# Side-chain replacements in a minibinder for a nuclear transport factor 2 family protein

The site on this target, a nuclear transport factor 2 family protein from Alphaproteobacteria, posed a problem of mixed chemistry. Phenylalanines, methionines and prolines offered nonpolar surface, while charged side chains and a glycine-rich loop presented polar groups. A binder had to cover the former without stranding the latter away from water or hydrogen-bond partners.

Target sequence: MTAKTPAGRLVTAFGDVAAMSALYAPDIEWSLPASLPFPRPMKGYDAVVAFNVAVWTENYYPDCSVTILDELGDEVASAVRFIYRARFKATGALYENEYTLFARGSAAGIAQVFEAMDSVAIIDQMGGGKVGDTFQKFLAAARPS

The starting minibinder had 63 residues and met the site with two helices.

Starting sequence: KLTKEEMNKKIKEFRKSARKTVRKELKKQGDDDDDDELELEVKGITAMLTLFYRIRLIYYYYQ

All structures and outcomes here came from computational prediction, and none was checked by experiment. Each variant was made from, and compared with, the best design up to that point, called the template. Replacements always refer to the binder, and target residues are labelled as such.

## Variant 1: Y59M

Y59M, late in helix 2, gave higher predicted affinity. Tyrosine had rested against target P39, whereas methionine also reached target M42 and A47. A flexible, nonpolar chain probably followed this surface better than a rigid ring. This variant became the template.

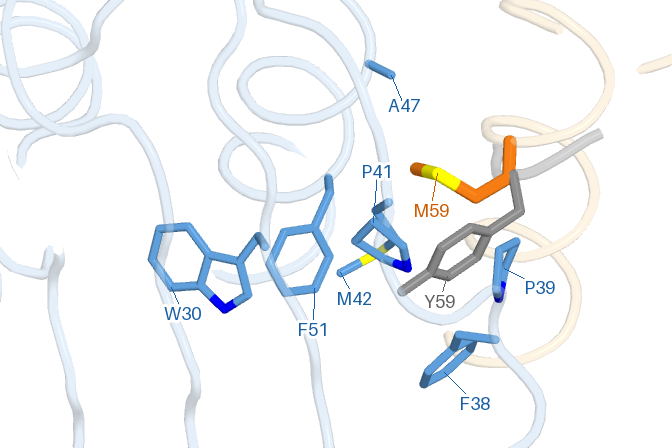
Y59M near target P39, M42 and A47, with the old side chain gray, the new one orange and target residues blue. Here and below, any dashes link polar atoms that lie close in one sampled model; only those that persist from model to model count as bonds in the text.

## Variant 2: I55T

With I55T in helix 2, predicted affinity was far lower. Isoleucine had lain against target F38 and F51. Threonine is smaller and more polar, but the variant could not be placed reliably on the target, so the cause remained open. The template was kept.

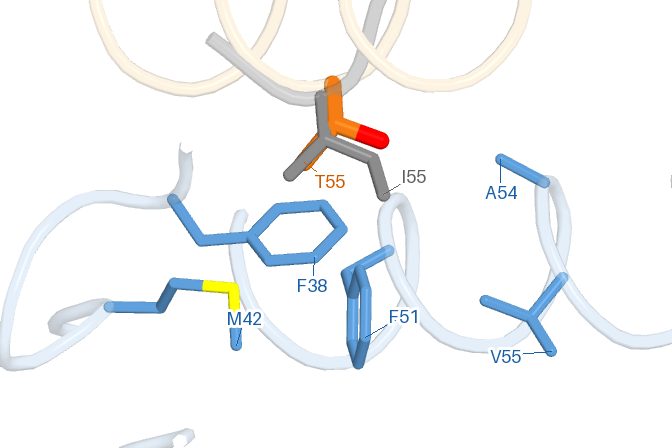
I55T beside target F38, M42 and F51.

## Variant 3: T21A, D33L, M48F and F52I

Together, T21A, D33L, M48F and F52I raised predicted affinity. In helix 2, M48 had contacted target M126, while F48 filled a nonpolar pocket of target L36, F38, I122, M126, F135 and L139. The smaller I52 kept target P37 and F38 but gave up L36 and L139.

In helix 1, A21 only grazed target F138, where threonine had sat firmly, and in the loop L33 gained a contact with target K130. The binder also shifted. Moving the aromatic ring to position 48 plausibly helped, although no replacement was isolated here. All four entered the template.

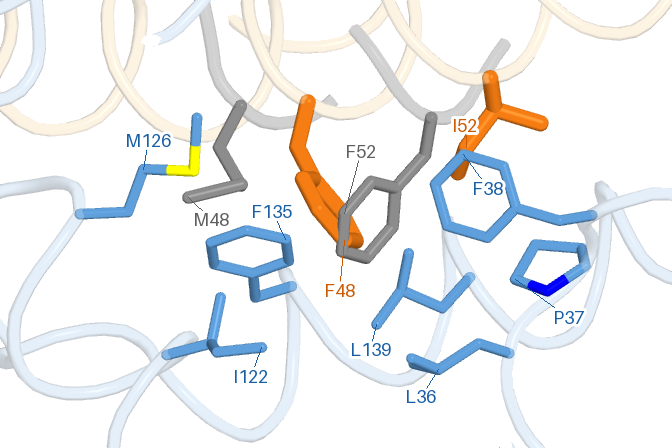
M48F and F52I among target L36, P37, F38, I122, M126, F135 and L139.

## Variant 4: R54Q

Predicted affinity fell sharply with R54Q. The helix 2 arginine had lain along target E58 and formed a salt bridge with it, while glutamine merely brushed target A54 and E58. The shorter, neutral amide could not supply a charge pair, which likely explained the loss. R54 stayed.

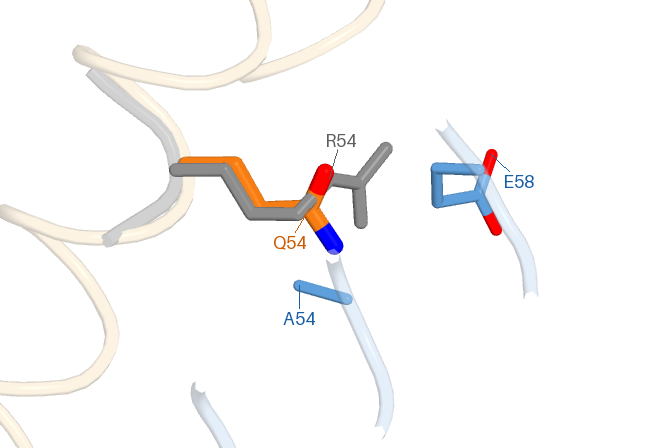
R54Q next to target A54 and E58.

## Variant 5: L40H, A47L, L51F and Y62H

Combining L40H, A47L, L51F and Y62H in helix 2 made predicted affinity much lower. In the template, L40 met target T91, G127 and G128, and binder A47 skimmed target A90 and M126. L51 met target F38, A54 and N59, and Y62 covered target D46, A47 and A50. No dependable complex emerged to reveal which change mattered, and none was retained.

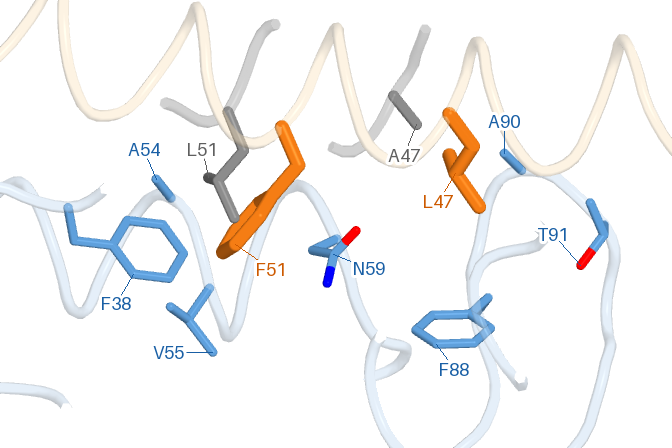
L51F and A47L near target F38, A54, N59 and A90.

## Variant 6: L40K

L40K alone left predicted affinity far lower. Lysine still touched target T91 but lost target G127 and G128, and binder I45 parted from target F138. Branched, nonpolar leucine seemed to cover the glycine-rich loop better than a slender, charged chain, and it was kept.

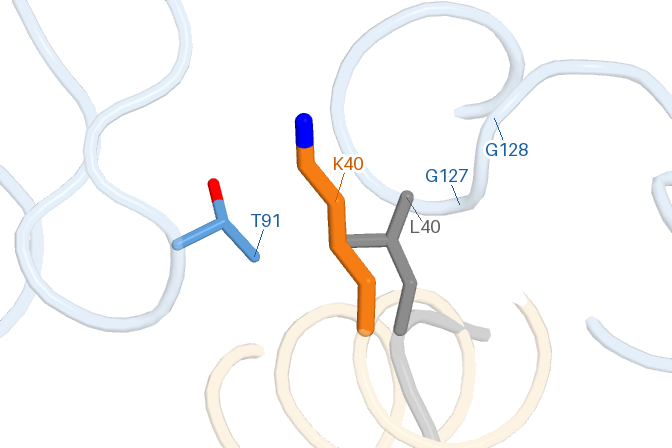
L40K beside target T91, G127 and G128.

## Variant 7: D31I, D36E, E41S and Y61K

The variant carrying D31I, D36E, E41S and Y61K had lower predicted affinity. E41, in helix 2, had hydrogen-bonded to the backbone of target G128, G129 and K130, whereas serine bonded to target G127 instead. Loop position 31 traded a faint contact with target V131 for a firmer one with target K137. Positions 36 and 61 had no stable contacts before or after. Losing the glutamate's network was a plausible cause, though not isolated, and the template stood.

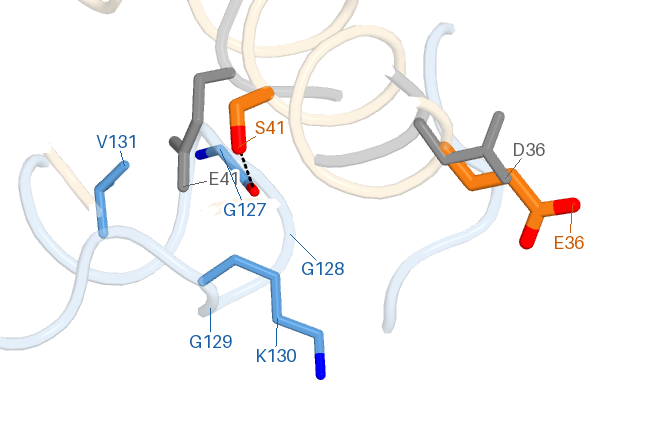
E41S and D36E with the target loop from G127 to V131.

## Variant 8: A47R

A large drop in predicted affinity followed A47R. Alanine had only skimmed target A90 and M126. Arginine hydrogen-bonded to the backbone of target E58, but binder E37 lost its salt bridge to target K130, and binder L40 left target G127 and G128. Accommodating the long side chain apparently cost more than the new contacts returned, so alanine remained.

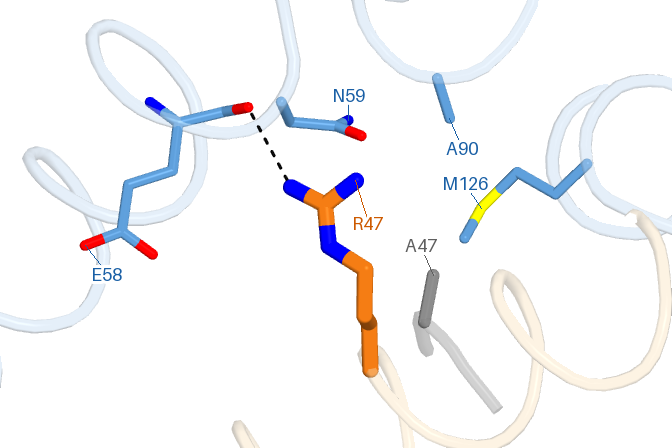
Binder A47R near target E58, N59, A90 and M126.

## Variant 9: I52L

Predicted affinity was lower with I52L. Both isomers contacted target P37 and F38, so the contacts did not explain the difference. Leucine branches farther from the backbone, which may have altered the fit. I52 was retained.

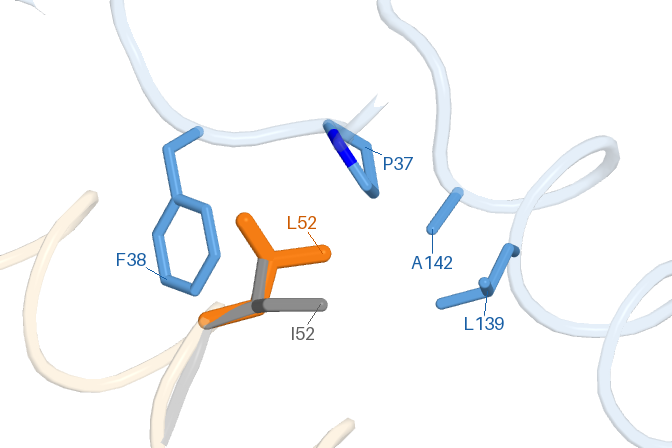
I52L with target P37, F38, L139 and A142.

## Variant 10: V22L, E25S, I45Y and I55F

V22L, E25S, I45Y and I55F jointly lowered predicted affinity. The binder shifted, and helix 1 positions 22 and 25 both lost target F138. Position 45 left target F135 and F138 for target M126, G127 and a backbone hydrogen bond to target I123. F55 added target M42 and A50 to its contacts. These gains may not have offset uncovering target F138, and the set was dropped.

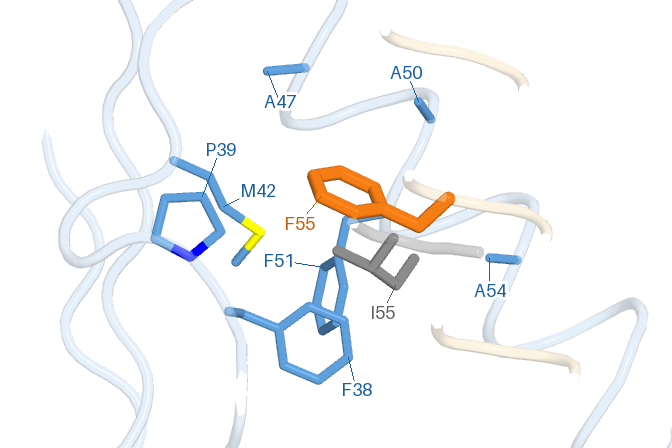
I55F among target F38, P39, M42, A50 and F51.

## Variant 11: E25A, K43I, L49I and R56W

Far lower predicted affinity resulted from E25A, K43I, L49I and R56W. Positions 25 and 49 both released target F138, while I43 settled against target A90. Tryptophan kept arginine's hydrogen bond to the backbone of target P37 and added contact with target F38, but lost the bond to target A142. Any of these losses could have contributed, and the template was unchanged.

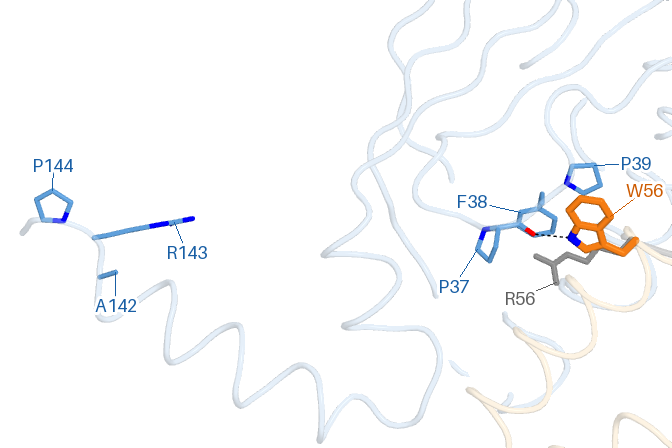
R56W near target P37, F38, P39 and A142.

## Variant 12: I52F

I52F, a return to the starting residue, made predicted affinity much lower. The ring kept target F38 but exchanged target P37 for L36, and helix 1 lost contacts with target T134 and F138. Because binder F48 already lay against target L36 and F38, a second ring may have crowded that space. Isoleucine stayed.

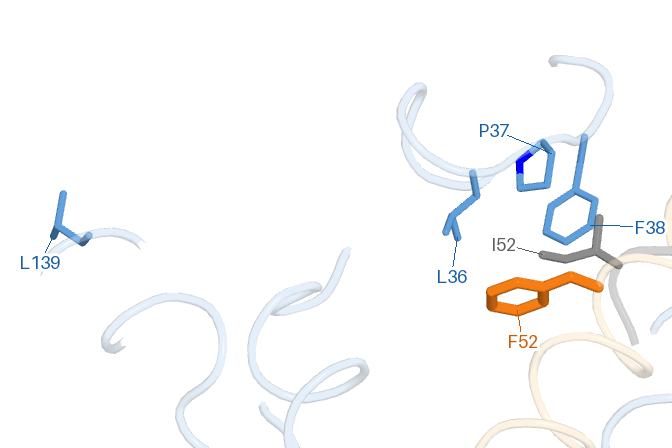
I52F beside target L36, P37, F38 and L139.

## Variant 13: L26F, E41K, F48I and I52L

Predicted affinity dropped steeply with L26F, E41K, F48I and I52L. The modelled placement was too uncertain to show new contacts. The set enlarged a residue lying against target V131 and T134, reversed the charge facing the target's glycine-rich loop, and removed the pocket-filling ring. It also included I52L, already unfavorable alone. The effects could not be separated, and none of these replacements was carried forward.

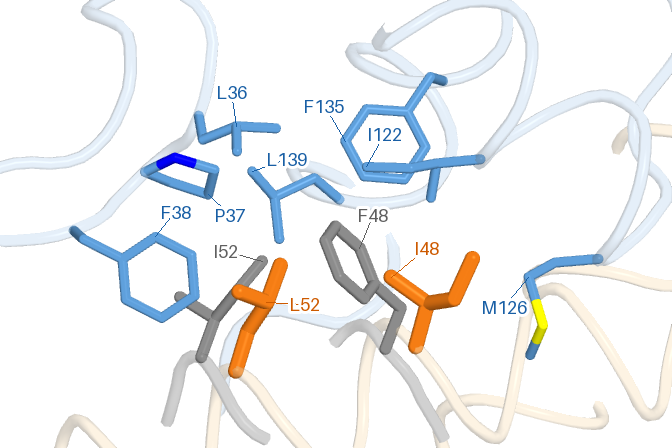
F48I and I52L among target L36, P37, F38, M126 and F135.

## Variant 14: V22R

V22R in helix 1 gave far lower predicted affinity. Valine had sat against target F138, and the arginine variant had no trustworthy modelled arrangement. A long, charged side chain was presumably hard to accommodate at this nonpolar contact. The template kept V22.

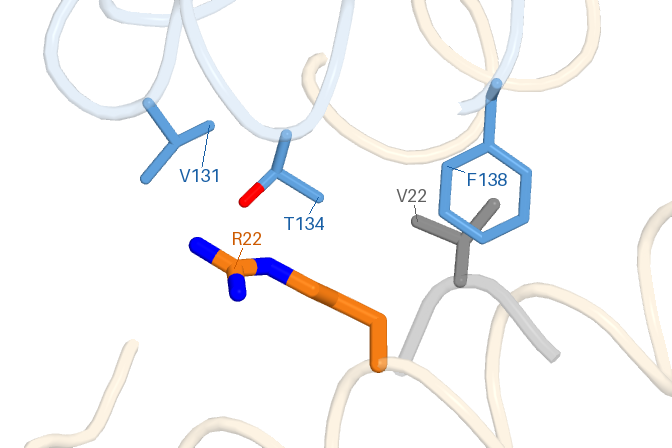
V22R, laid onto the template's pose, near target V131, T134 and F138.

## Variant 15: Y62K

Y62K, near the end of helix 2, lowered predicted affinity. Tyrosine had covered target D46, A47 and A50, while lysine made no lasting contact despite the nearby aspartate. A broad ring seemed more useful there than a complementary charge, and Y62 remained.

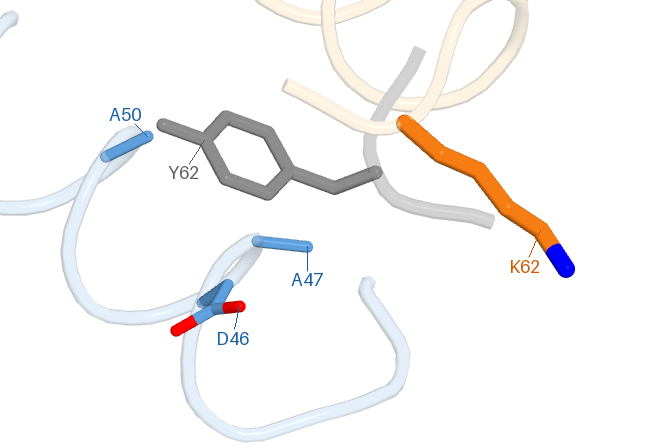
Y62K next to target D46, A47 and A50.

## Variant 16: I55T

On the current template, I55T gave higher predicted affinity. Threonine preserved isoleucine's contacts with target F38, P39 and F51 and added target M42, while binder I58 regained target A47.

The same replacement had been strongly unfavorable before T21A, D33L, M48F and F52I arrived. Those changes and the accompanying shift probably altered the space around position 55, so a side chain's value depended on its neighbors. This variant became the template.

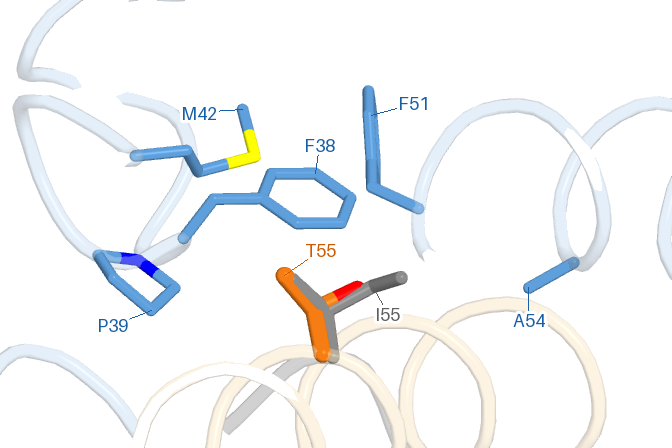
I55T among target F38, P39, M42 and F51.

## Variant 17: E41S, I52F, R54K and T55I

With E41S, I52F, R54K and T55I, predicted affinity was far lower. Serine again replaced the glutamate's backbone network with a bond to target G127, and F52 traded target P37 for L36. K54 kept the salt bridge to target E58 but no longer lay along it, and I55 lost target P39 and M42. Helix 1 lost contacts with target T134 and F138, as with I52F alone, though any of the four could have contributed. The set was discarded.

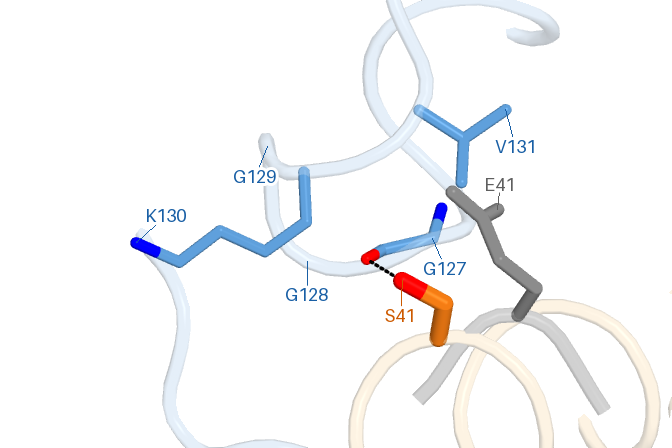
E41S beside target G127, G128, G129, K130 and V131.

## The resulting design

Variant 16 was the best overall, with far higher predicted affinity than the start. It carried T21A, D33L, M48F, F52I, I55T and Y59M.

Final sequence: KLTKEEMNKKIKEFRKSARKAVRKELKKQGDDLDDDELELEVKGITAFLTLIYRTRLIMYYYQ

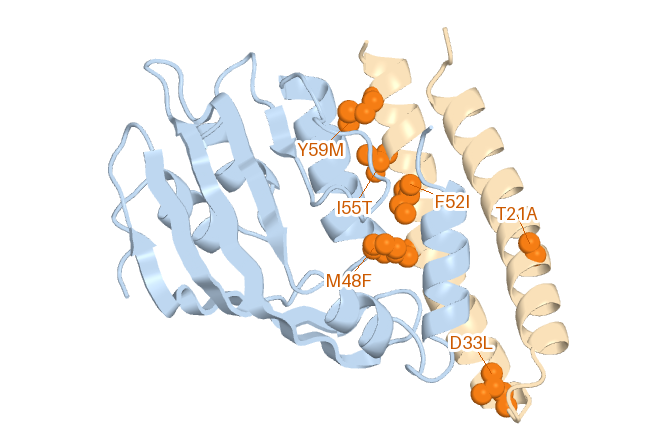
The whole final complex, with the target pale blue, the binder pale orange and side chains that differ from the start as orange spheres.

## What this target wants from a binder

The predictions favored a largely nonpolar face on helix 2, with phenylalanine at 48 in the target's pocket and isoleucine beside it at 52. They also favored leucine at 40, flexible methionine at 59 and a tyrosine ring at 62. Threonine was preferred at 55 only in the later template. Binder V22, E25, I45 and L49 helped enclose target F138.

The favored polar contacts were arginine at 54 paired with target E58 and, on less direct evidence, glutamate at 41 and arginine at 56 bonded to target backbone. The predictions argued against positive side chains at binder positions 22, 40, 47 and 62, glutamine at 54, and leucine or a second phenylalanine at 52 alongside F48.